# Reshaping a nanobody against a bacterial response regulator

The target is a bacterial response regulator, or possibly one domain of it. Its site spans helices and loops, mixing hydrophobic side chains with charged ones.

Target sequence: MKKILIVDDSVSIANAMRRALESLRYEVETLHESATFFDGRVTAFDPDLLILDINMPRFDGFYVLEMAKKINTCPRAKFLMCSTKIFEQDLNRARSLGADDFLIKPFNAAELTAKISALIGPP

Starting nanobody: EVQLVESGGGLVQTGGSLRLSCTASGSISRFKLLGWYRQVPGTQYELVAGIVNDGSTLYEDSVKGRFTISRDNAKNTLYLQMNSLKPEDTGMYYCAGYDRRRRRYSWGQGTQVTVSS

The two are predicted to dock like this:
């Protein structure tokens, strides 16, 4: 079915999202270390959607977005950026790098589902 | 398939330098991303430094300013100059490239870097 990859250094937040999305019958994987994004596992998973946290150590979400687009490791994927705080300059930067939408933390399951359905449709 | 062979690892004291080399059996221009990875125990590989086929480079935050990635297309060789080495830089380093035609990574065998206190 539809495959979702969650990239967030917060294990608790990533697991909460995974549980909600798996209950809706999406296939979900999580990645908690941005430096492992480019080791081939993401390419092998071949997600339909990446939910990508902005504030991560080592490689932040903007950097992951930019490089994933440049090397085209996720050719079918939509990119949903996620952050606790989003300023207008962050939105402009993410759009210029090819992000498809944004989600501001905290959010509930309905907000998450609405964003995902709009980007990739039902599971 | 393009084979990748690393060399240049070794034991060095804190503050020292090493230069890693990765020689390819064919053209390195086929790789969209060509880079140096460090293996985290338990099967994870973390990107340390990479070079994209458009020439842009990327560096993990902890190595910026200390490590320099470069390539020599004529020799089909990728380099990592590692300066100001710290004990936390210790690890097995792999050369790897994302082959856009095969849509998968090609990996070398690894070279050990050990930085003593």

Structures and binding outcomes alike are computer predictions, not measurements. Numbering is sequential along each chain, without an antibody scheme.

At the start, the nanobody's framework lies against target Ala35, Phe38, Asp39 and Arg58. Among its binding loops, CDR1 meets target Phe38 and Ile71, CDR2 covers Tyr63, Met67 and Lys70, and CDR3 reaches Gly40 and Thr43. Every swap is made in the nanobody, on the best version so far: the working design.

## Round 1: Asp56, Ser103 and Asn105

What happens with aspartate in place of Ser56 in CDR2, plus serine in place of Arg103 and asparagine in place of Tyr105 in CDR3?

Predicted affinity decreases, and no reliable pose emerges. Beforehand, Ser56 hydrogen-bonds to target Lys70, Arg103 grazes the surface, and Tyr105 rests on target Phe38 and Gly40 while hydrogen-bonding to the Phe38 backbone. Losing that ring may hurt, but the swaps cannot be separated.

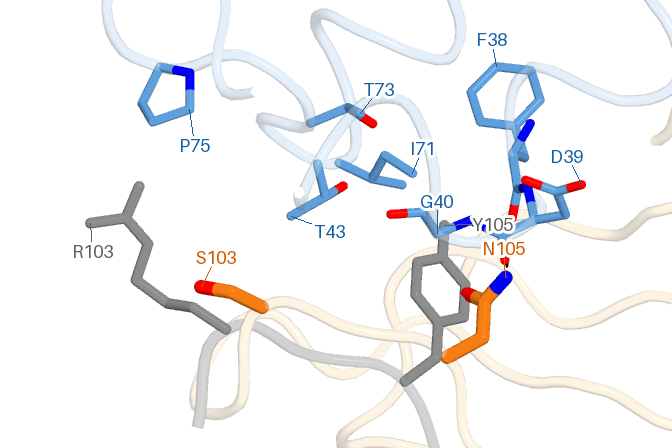
Asn105 and Ser103 near target Phe38, Gly40 and Thr43, with old side chains gray, new ones orange and target residues blue. In every panel, a dashed line is a polar contact in that particular model; the discussion ignores those that don't recur across predictions.

## Round 2: Thr56, Met58 and Ile101

How about threonine in place of Ser56 and methionine in place of Leu58 in CDR2, with isoleucine in place of Arg101 in CDR3?

The modelled interaction gets stronger, and all three are kept. Thr56 trades the hydrogen bond for packing against target Met67 and Lys70. Met58 retains target Tyr63 and Met67 and exchanges Phe59 for Phe38, while position 101 has no steady contact either way. Binder Tyr37 gains target Asp39, and binder Tyr98 loses target Thr73. Threonine's methyl and methionine's flexibility may suit this hydrophobic patch, though neither is tested alone.

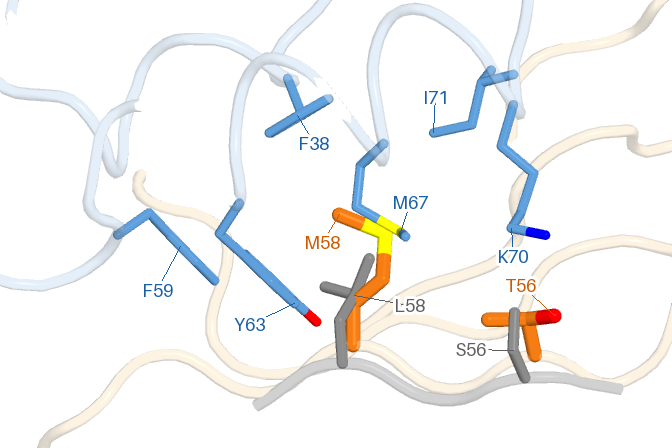
Met58 and Thr56 beside target Phe38, Tyr63, Met67 and Lys70.

## Round 3: Ile57

What does isoleucine in place of Thr57 do in CDR2?

It is predicted to destabilize the complex severely and is dropped. Thr57 only brushes target Tyr63, and the variant has no dependable pose, so contacts leave the loss unexplained.

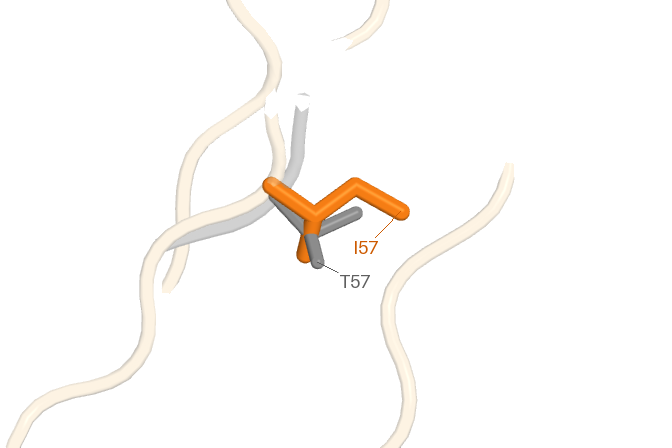
Ile57 laid onto the earlier pose, with no target residue close enough to draw.

## Round 4: Leu98

And leucine in place of Tyr98, in CDR3?

Predicted affinity increases, so Leu98 joins the working design. A faint contact with target Thr43 gives way to a faint one with Ile71. A wholly nonpolar side chain may sit more comfortably beside that isoleucine.

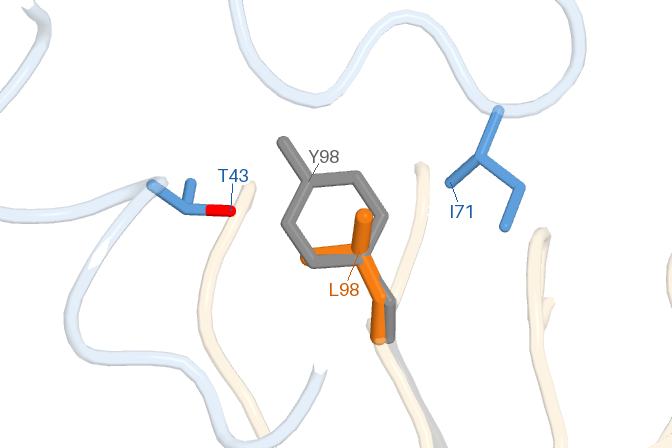
Leu98 with target Thr43 and Ile71.

## Round 5: Asp53

Does aspartate in place of Asn53 in CDR2 matter?

The swap is computed to be favorable and carries forward. It adds negative charge with little change in shape, but neither residue steadily touches the target, so contacts offer no explanation.

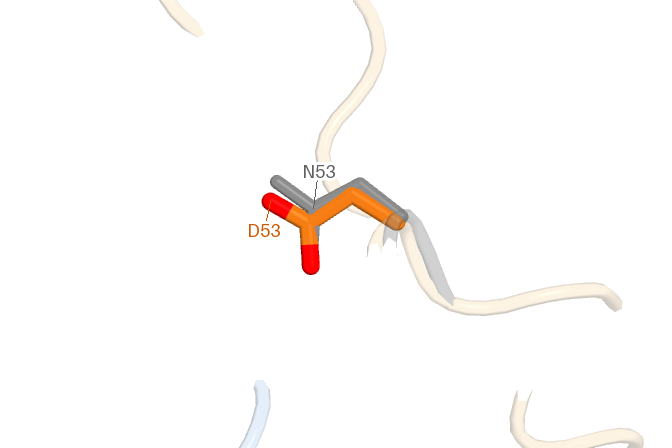
Asp53, with no target residue near enough to show.

## Round 6: Leu102

What follows from leucine in place of Arg102 in CDR3?

Predicted affinity stays about level, and Arg102 remains. Neither side chain engages the target steadily. Hydrogen bonds appear from binder Gln44 to target Arg41 and from binder Arg103 to the target's Asn72 backbone, without evident benefit.

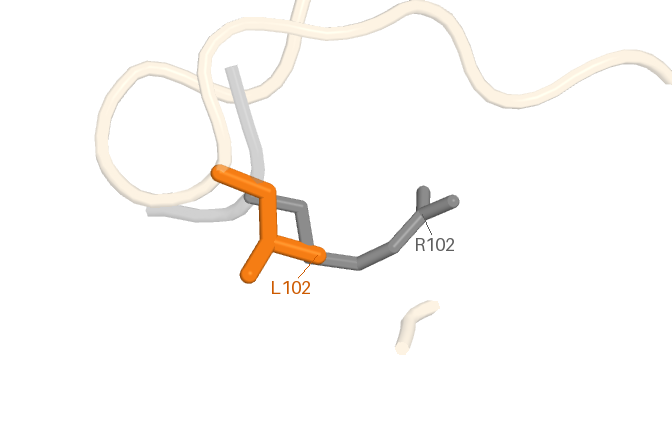
Leu102, with no target residue in drawing range.

## Round 7: Phe98

How does phenylalanine in place of Leu98 fare?

The modelled interaction is essentially unchanged, so leucine stays. Where leucine grazes target Ile71, the ring packs against both Ile71 and Thr43. Binder Arg103 also bonds to the target's Asn72 backbone, and binder Tyr105 gains packing with target Phe38. More contact need not raise predicted affinity.

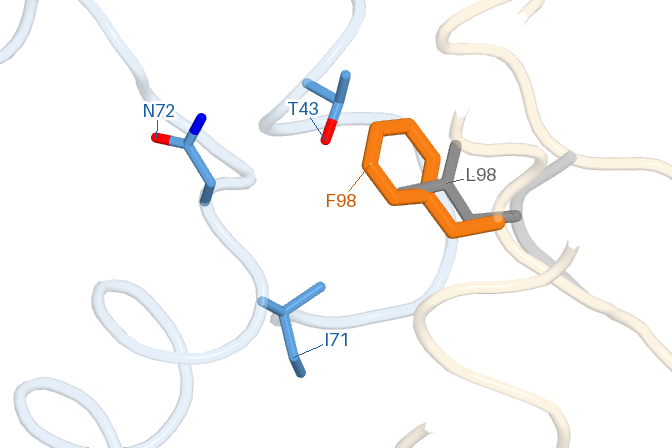
Phe98 among target Thr43, Ile71 and Asn72.

## Round 8: Glu59

What about glutamate in place of Tyr59 in CDR2?

The swap is computed to be roughly neutral and is set aside. Both residues merely skim target Phe59 and Tyr63, which may explain why such different chemistry is tolerated.

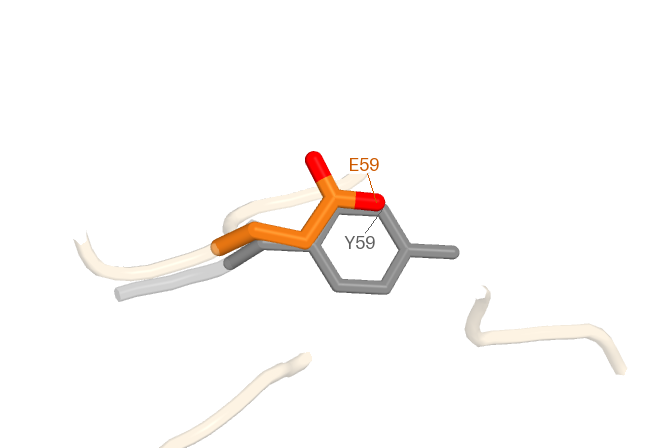
Glu59, with no target residue close enough to draw.

## Round 9: Ile57 and Leu99

What if isoleucine in place of Thr57 comes with leucine in place of Asp99 in CDR3?

The pair is predicted to stabilize the complex and enters the working design. Position 57 still only brushes target Tyr63, and position 99 has no steady contact before or after. Binder Arg103 gains the bond to the target's Asn72 backbone, but that also appears in neutral rounds. Contacts do not explain the contrast with round 3; Leu99, or the previously adopted Leu98 and Asp53, may change how Ile57 is accommodated.

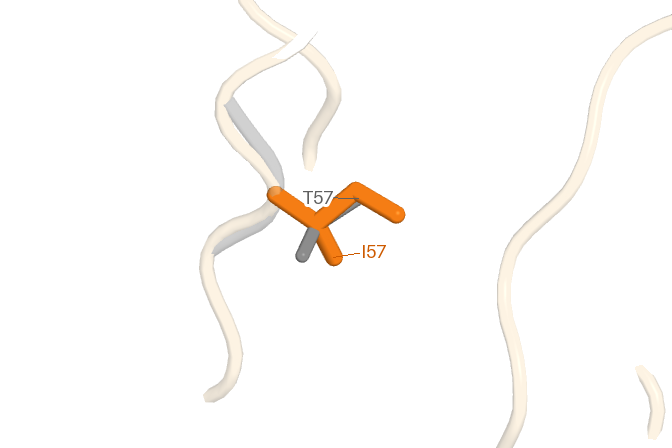
Ile57, with no target residue near enough to show.

## Round 10: Glu59

Does glutamate in place of Tyr59 behave differently now?

Again predicted affinity hardly moves, and tyrosine stays. Contact with target Phe59 and Tyr63 remains marginal, while binder Arg103 adds a hydrogen bond to the target's Ile71 backbone.

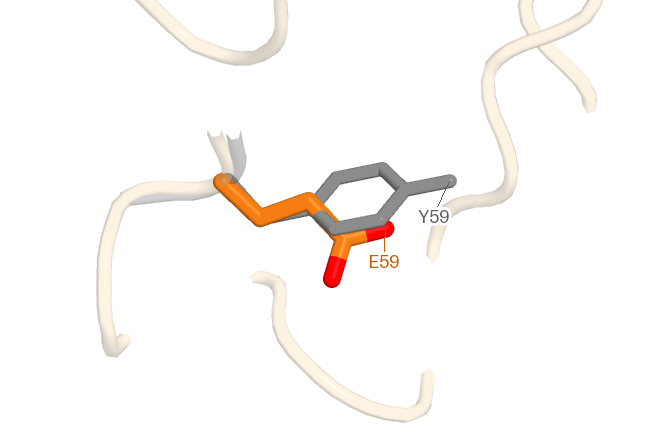
Glu59, again with no target residue in drawing range.

## Round 11: Tyr56, Leu103 and Glu105

What comes of tyrosine in place of Thr56, leucine in place of Arg103 and glutamate in place of Tyr105?

The modelled interaction gets much weaker, with no trustworthy pose, and the swaps are discarded. In the working design, Thr56 lies against target Met67 and Lys70, while Arg103 and Tyr105 bond to the target backbone. Tyr105 also rests on target Asp39, which might repel glutamate, though any of the swaps could be responsible.

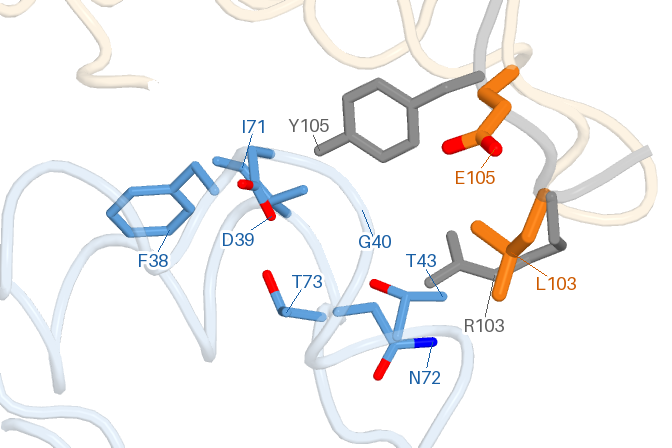
Leu103 and Glu105 laid onto the earlier pose, near target Phe38, Asp39 and Asn72.

## Round 12: Ile34 and Leu102

How about isoleucine in place of Leu34 in CDR1, with leucine in place of Arg102?

Predicted affinity is about the same, and neither is kept. Both positions lack steady target contact before and after. The bond from binder Arg103 to the target's Ile71 backbone reappears, again without evident gain.

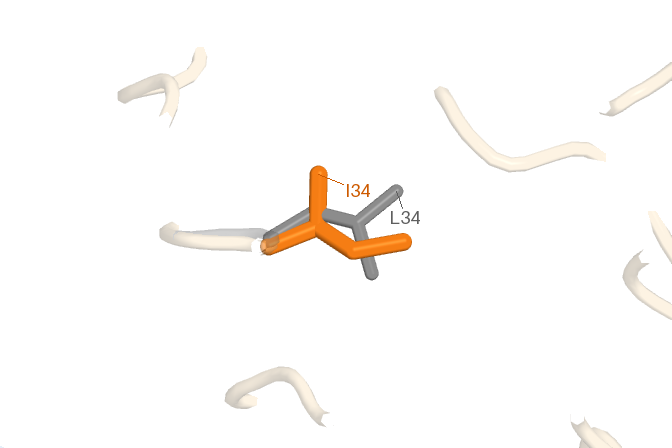
Ile34, with no target residue close enough to draw.

## Round 13: Tyr33, Arg56 and Tyr98

What do we get from tyrosine in place of Leu33 in CDR1, arginine in place of Thr56 and tyrosine in place of Leu98?

The set is computed to be highly unfavorable and is dropped. With no reliable pose, we can only infer causes: tyrosines may fit poorly by target Ile71, where Leu33 packs and Leu98 grazes, and arginine may repel target Lys70, against which Thr56 rests.

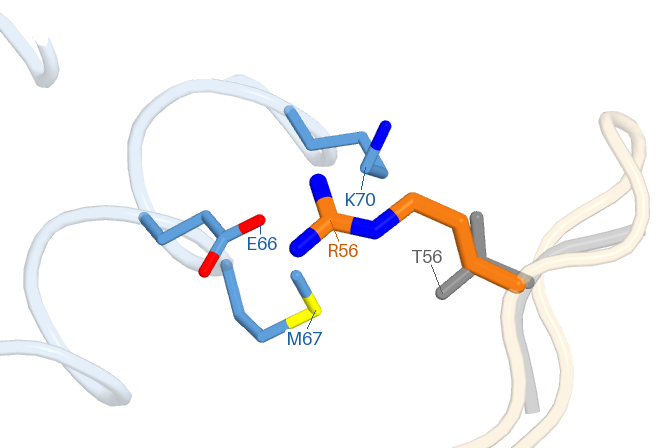
Arg56 laid onto the earlier pose, beside target Glu66, Met67 and Lys70.

## Round 14: Gly33 and Glu54

And glycine in place of Leu33, with glutamate in place of Asp54 in CDR2?

Predicted affinity decreases sharply, leaving no convincing pose, and the working design stands. Glycine removes the side chain that covers target Ile71, while the longer glutamate may disturb Asp54's salt bridge to target Lys70. Either or both could matter.

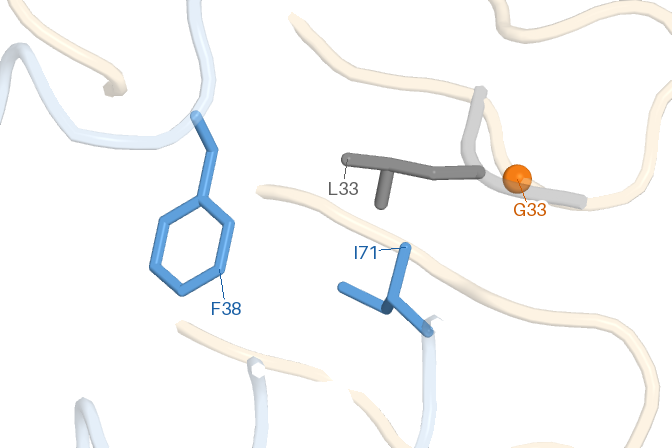
Gly33 laid onto the earlier pose, near target Phe38 and Ile71.

## Round 15: Tyr98

What does tyrosine in place of Leu98 do alone?

The modelled interaction becomes far weaker, so leucine remains. Tyrosine packs against target Thr43 and Ile71, where leucine only grazes Ile71, and binder Arg103 exchanges its bond to target Asn72 for a salt bridge with target Asp46. Phenylalanine makes similar contacts without penalty in round 7, suggesting that the hydroxyl is poorly accommodated, although the working design has since changed.

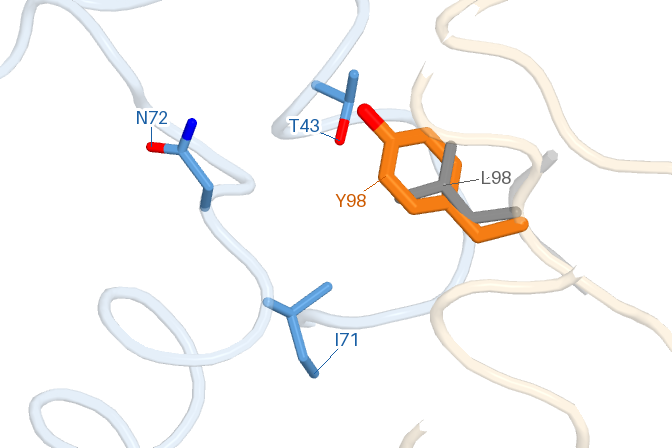
Tyr98 with target Thr43, Ile71 and Asn72.

## Round 16: Trp52

How does tryptophan in place of Val52 fare in CDR2?

It is predicted to destabilize the complex greatly and is not kept. Valine nestles against target Lys70 and Ile71, whereas the variant finds no dependable pose. The large indole probably lacks room.

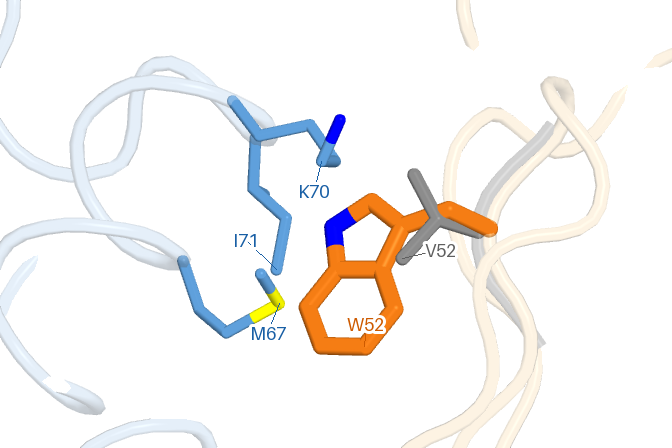
Trp52 laid onto the earlier pose, by target Met67, Lys70 and Ile71.

## The resulting design

The best design comes from round 9, with predicted affinity far above the start. It carries Asp53, Thr56, Ile57, Met58, Leu98, Leu99 and Ile101.

Final sequence: EVQLVESGGGLVQTGGSLRLSCTASGSISRFKLLGWYRQVPGTQYELVAGIVDDGTIMYEDSVKGRFTISRDNAKNTLYLQMNSLKPEDTGMYYCAGLLRIRRRYSWGQGTQVTVSS

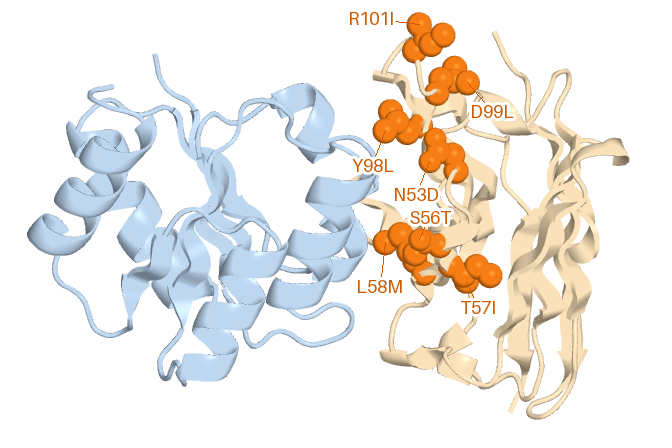
The whole final complex, target pale blue and binder pale orange, with side chains that differ from the start as orange spheres.

## What this target wants

The predictions favor moderately sized, largely nonpolar side chains over the target's hydrophobic surface: binder Leu33 and Val52 against target Ile71, Thr56 against target Met67 and Lys70, and Met58 against target Phe38, Tyr63 and Met67. Binder position 98 accepts leucine or phenylalanine.

Polar contacts complete the modelled interface. Binder Tyr37 and Tyr105 hydrogen-bond to the target's Phe38 backbone, Asp54 pairs with target Lys70, and Glu46 and Glu60 pair with target Arg58. Binder Leu47 and Trp107 add packing, though no round tests the framework.

The predictions disfavor tryptophan at binder position 52 and tyrosine at 98. Less conclusively, since the swaps come in groups, they discourage replacing Leu33, Asp54, Arg103 or Tyr105, or putting charge or bulk at 56. Positions 59 and 102 tolerate the swaps tried, yet 53 and 57 show that residues with little contact can still shift predicted affinity, so each swap is best judged in its current surroundings.